The target is a SAM-dependent methyltransferase from Campylobacterales.

Target sequence: MSRYCPICETYHEKFNSFGLKPREDALCPNCGSLERHRLSWLVIKDKIVNKDITNKNLLHIAPEKIFMQKFTNLFKENYLTADLYDKNAKINMDITNIEYIEESFDYIYCSHVLEHIIDDKKAMKELNRVLKKDGWAILLVPIMTKGPTEEDFSITDSKERIKHYGHPEHVRNYGFDYIDRLTESDWKVEVIYPEDFLNPEEIEFMGITKAAGEIYFCTKKQ

Starting binder: QSDYWFDRRPSQYRRAFKILEDLLKDDPEALKRLRALRKEVQANGGIFTQEQALEFEDLVRKALEQ

All structures and binding effects described here are computed, not measured.

## Arginine at position 12

What does Q12->R do in the binder's first helix?

Predicted affinity is essentially unchanged, so the starting design remains the parent, the best design so far. Glutamine only grazes the target's H116 and H167, whereas arginine rests against H116 and hydrogen-bonds to the backbone of target H112. Binder D7 and R9 lose their packing on H112, which may offset the gain.

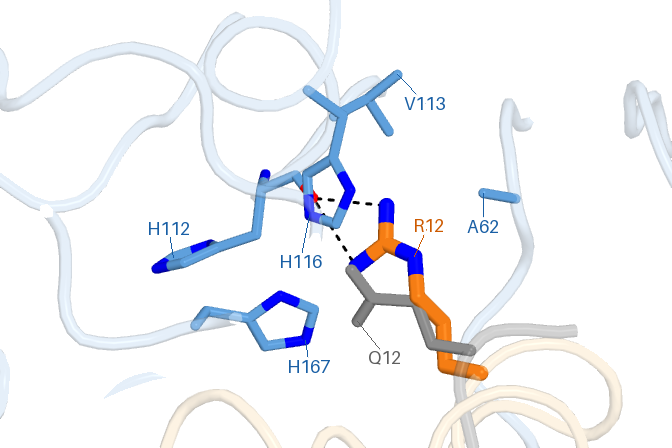
Q12->R is shown near target H112, H116 and H167, with the old side chain gray, the new one orange and target residues blue. Here and below, any dashes link polar atoms that lie close in one sampled model; the text counts only contacts that most of the models share.

## The opening loop and third helix

How does S2->N + Y4->S + A53->I + E57->K fare?

Predicted affinity rises, and this mutant becomes the parent. In the opening loop, N2 gains packing on target M144 and hydrogen bonds to the backbone of Y165 and G166. S4 gives up tyrosine's broad packing but hydrogen-bonds to target H170.

In the third helix, I53 extends alanine's contact with target F18 to G19 and L20. K57 lies against L20 and bonds to its backbone, where glutamate hardly reached. No single swap can be given the credit.

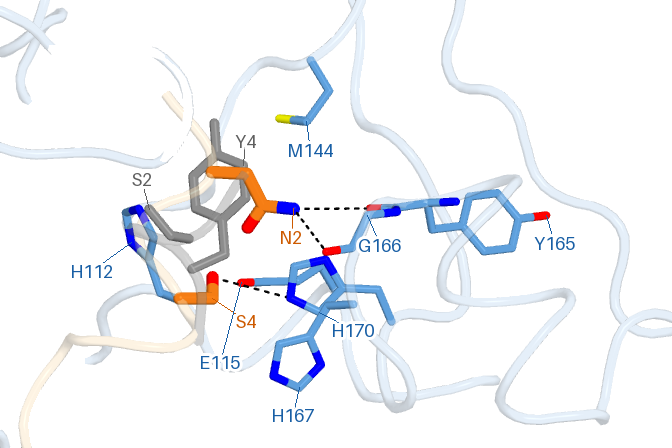
Y4->S and S2->N are shown with target M144, Y165, G166 and H170.

## Positions 2, 8, 9 and 23

What happens with N2->D + R8->N + R9->N + L23->F?

The calculation strongly disfavors it, and the parent stays. D2 leaves the target's M144 region for a salt bridge with target R23. N8 loses a hydrogen bond to the target's C31 backbone, while N9 loses its bonds to S111 and H112 and its salt bridge with target E64. F23 spreads from target K159 onto S158 and I162. Any of these could contribute.

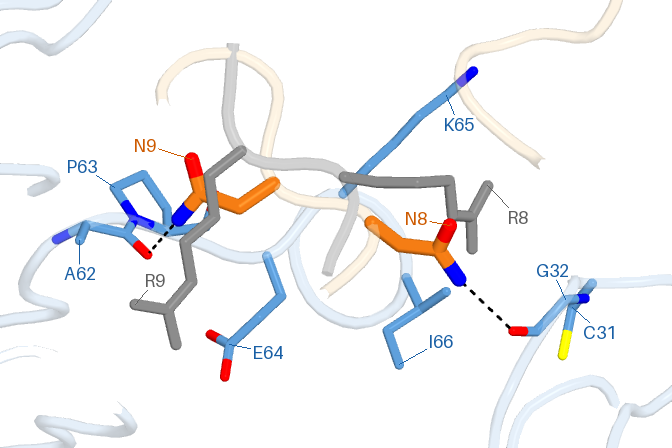
R9->N and R8->N are shown with target C31, A62, P63, E64 and K65.

## Phenylalanine at position 23

What about L23->F alone?

Predicted affinity falls sharply, so leucine stays. In the first helix it touches target K159, and phenylalanine again adds S158 and I162. Yet binder Q50 loses its hold on target F18 and P22. The bulky ring may shift the binder, costing more elsewhere than it gains locally.

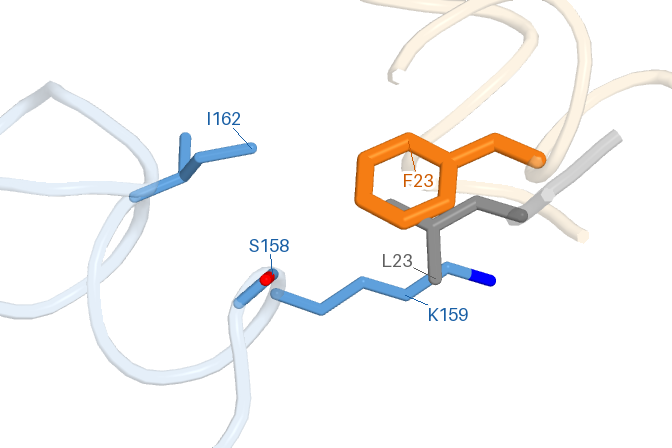
L23->F is shown with target S158, K159 and I162.

## The aromatic at position 5

Can W5->Y serve in the opening loop?

The swap is predicted to be very harmful and is dropped. Tryptophan lies against target I162, H167 and P168 and hydrogen-bonds to the G166 backbone. Tyrosine retains only H167 and P168, suggesting that this site needs the larger indole ring and its NH donor.

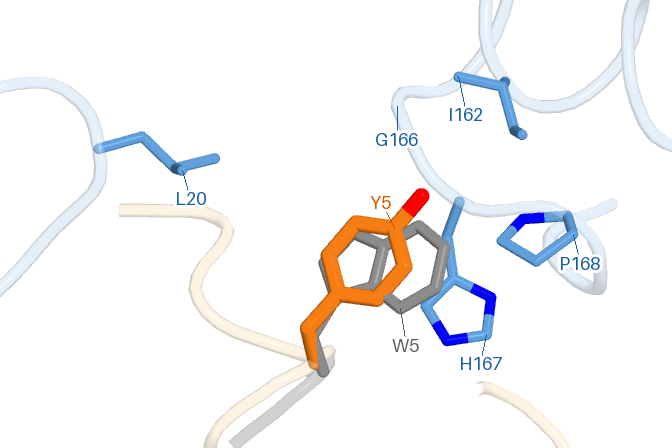
W5->Y is shown with target I162, G166, H167 and P168.

## Positions 1, 9, 40 and 66

What follows from Q1->L + R9->P + E40->A + Q66->R?

The predicted effect is negative, and the parent stands. L1 gains packing on target L20, R66 makes a backbone hydrogen bond to target K159, and position 40 has no lasting contact either way. Proline at 9 touches only target A62, losing arginine's backbone bonds and its salt bridge to target E64. That is a plausible cause, though it is not isolated.

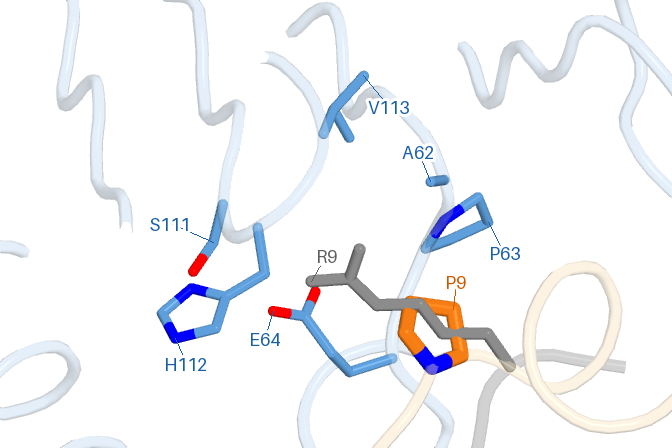
R9->P is shown with target A62, E64, S111 and H112.

## Position 12 in another setting

How does Q12->R behave in the present parent?

Here predicted affinity increases, and the swap is carried forward. Glutamine already hydrogen-bonds to target H116. Arginine preserves that bond, rests against the ring and reaches the target's H112 backbone. Since the same swap made no difference earlier, its value seems to depend on the surrounding binder sequence.

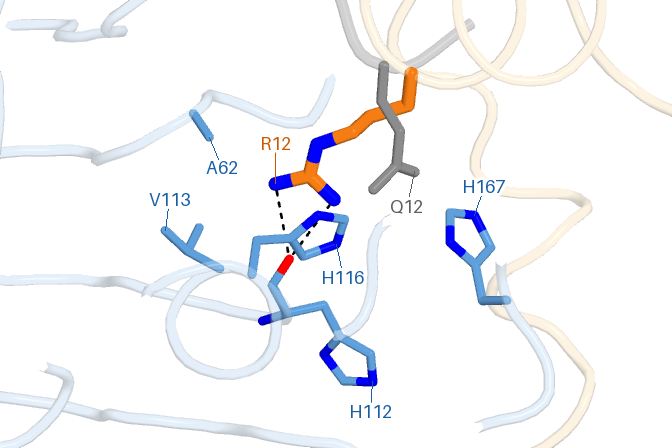
Q12->R is shown with target H112, V113 and H116.

## The first residue

What does Q1->M bring?

The predicted effect is positive, making this mutant the parent. Glutamine has no stable contact, while methionine settles against target L20, a natural partner for a nonpolar chain. Binder N2 also gains hydrogen bonds to the target's Y165 and G166 backbone, so the swap may steady this end of the loop.

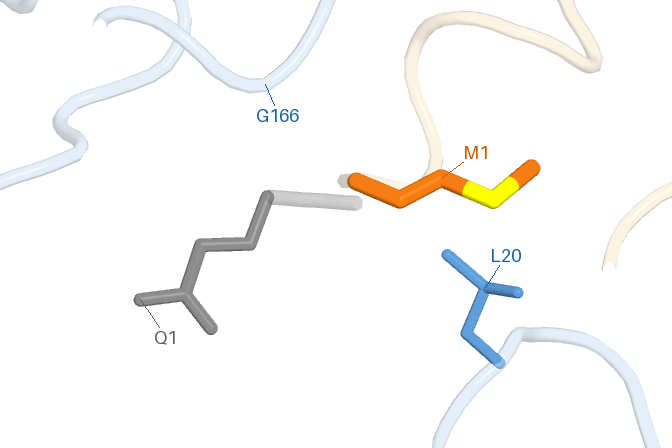
Q1->M is shown with target L20 and G166, the old binder overlaid on the new pose.

## Positions 9, 19, 23 and 63

Where does R9->Y + I19->T + L23->I + A63->K lead?

Predicted affinity decreases steeply, and none of the swaps is kept. Y9 hydrogen-bonds to target D86 in place of arginine's bonds to the backbone of A62, S111 and H112. T19 retains target P168 but loses E169. I23 still touches target K159, while K63 loses alanine's backbone bond to it. The blame cannot be assigned to one swap.

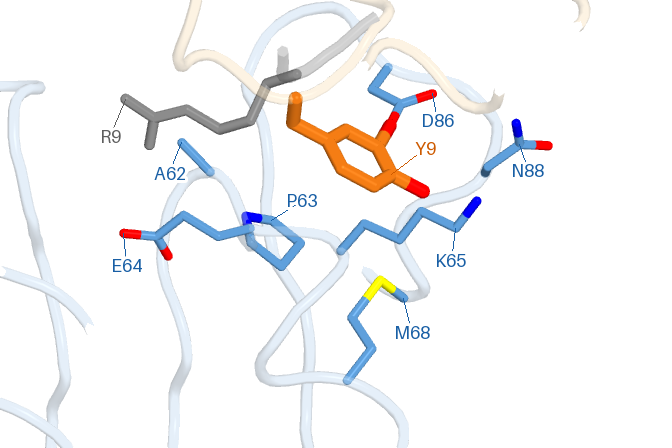
R9->Y is shown with target A62, P63, E64 and D86.

## Tyrosine at position 64

How does L64->Y fit at the end of the third helix?

It is heavily disfavored by the calculation, so leucine remains. Leucine nestles against target K159 and I162, whereas tyrosine leaves both for K163. The ring is probably too large to take up leucine's nonpolar contact with I162.

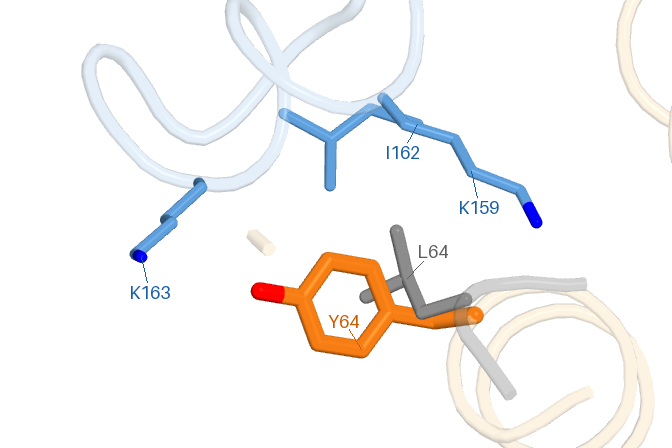
L64->Y is shown with target K159, I162 and K163.

## Charge at position 8

What is the effect of R8->E?

The swap is predicted to be harmless, but it offers no gain and the parent is retained. Arginine's hydrogen bond to the target's G32 backbone disappears, and glutamate merely brushes target H37, E64, K65 and I66. That bond apparently contributes little.

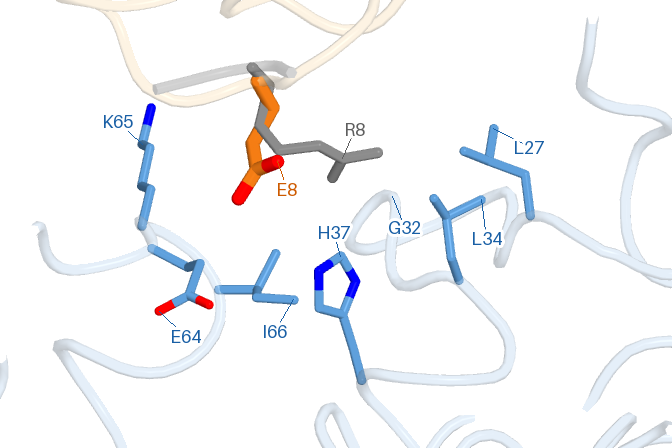
R8->E is shown with target G32, H37, E64, K65 and I66.

## Leucine at position 15

What does R15->L do in the first helix?

Predicted affinity falls, so arginine stays. Both side chains lie against target E169, but only arginine forms a salt bridge with it. Losing the charge pair is the likely cost, although binder Q50 also lets go of target F18.

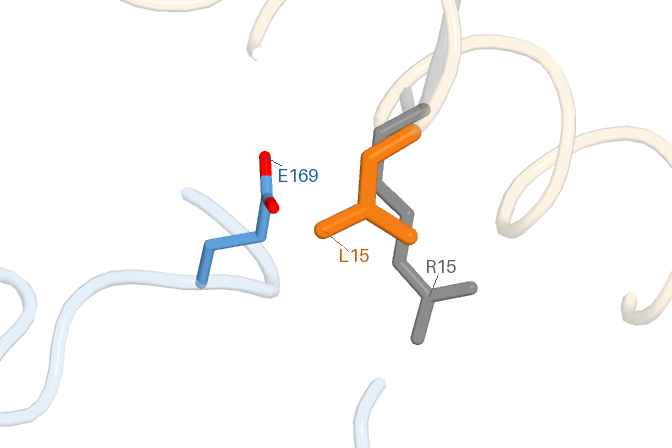
R15->L is shown with target E169.

## Positions 4, 9, 12 and 23

How does S4->D + R9->P + R12->Q + L23->F compare?

The predicted effect is strongly negative, and the parent is unchanged. D4 moves from target H167 to H170 and puts a negative charge near target E115. P9 loses arginine's backbone bonds, Q12 loses target H116, and F23 adds target S158. L23->F was very unfavorable alone in an earlier parent, so the drop says little about the other swaps.

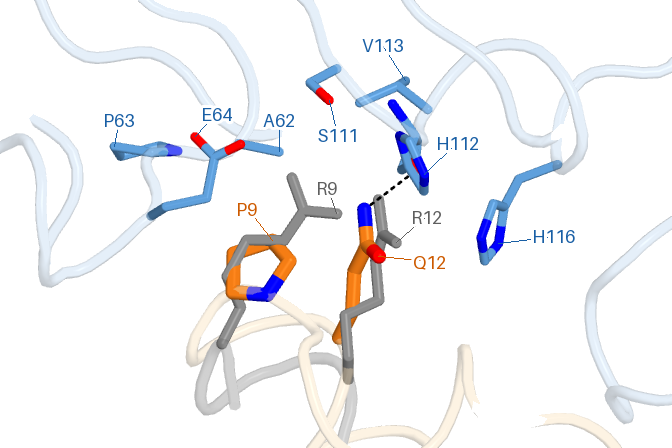
R9->P and R12->Q are shown with target A62, S111, H112 and H116.

## Valine at position 64

What changes with L64->V?

Predicted affinity holds about level, and the parent keeps leucine. Valine gives up target K159 but stays against I162. Taken with the tyrosine mutant, this suggests that I162 is the contact that matters here.

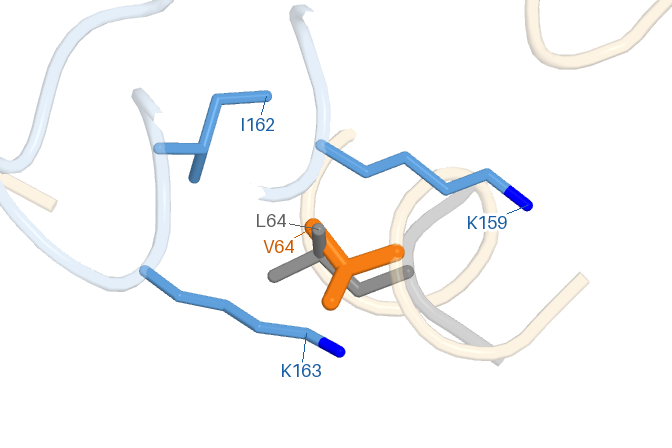
L64->V is shown with target K159, I162 and K163.

## Histidine at position 3

What comes of D3->H in the opening loop?

Predicted affinity drops sharply, and the swap is discarded. Aspartate touches target G19, hydrogen-bonds to the L20 backbone and forms a salt bridge with target R23. Histidine trades all this for packing on target F18. Being mostly neutral, it presumably cannot replace the acid beside that arginine.

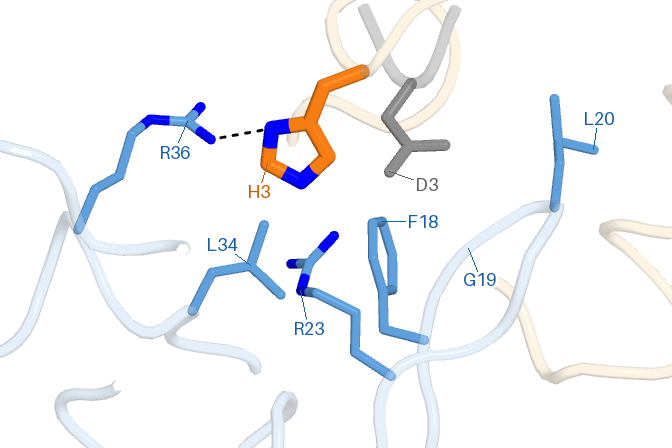
D3->H is shown with target F18, G19, L20 and R23.

## What this target wants

The best design carries Q1->M + S2->N + Y4->S + Q12->R + A53->I + E57->K, and the calculation favors it greatly over the start.

Final binder: MNDSWFDRRPSRYRRAFKILEDLLKDDPEALKRLRALRKEVQANGGIFTQEQILEFKDLVRKALEQ

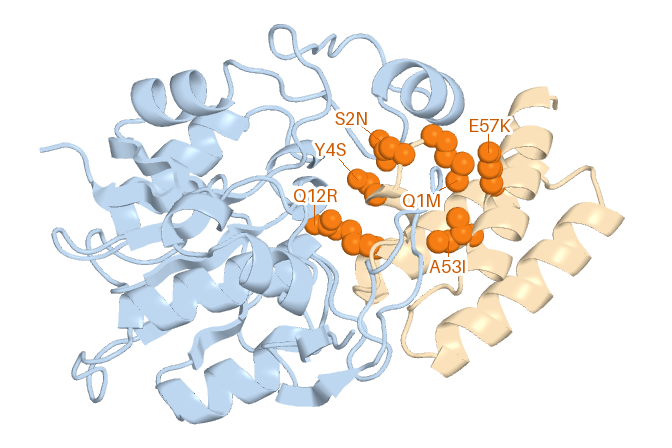
The final complex is shown with the target pale blue, the binder pale orange and the changed side chains as orange spheres.

The predictions favor an opening loop with methionine at 1 against target L20, aspartate at 3 beside target R23, and tryptophan at 5 across target I162, H167 and P168. In the first helix, they favor arginine at 12 for target H112 and H116, at least in the later setting, and arginine at 15 for target E169. Position 64 suits leucine or valine against target I162.

Binder N2, S4, I53 and K57 are supported only as a group, with the last two covering the target's F18 to L20 loop. Arginine at 9 reaches the target backbone around A62 and H112, and every mutant replacing it fares worse, though always with other swaps present. Position 8 tolerates even charge reversal.

The calculations argue against bulky rings at binder positions 23 and 64, a smaller ring at 5, and removing the charge at 3 or 15.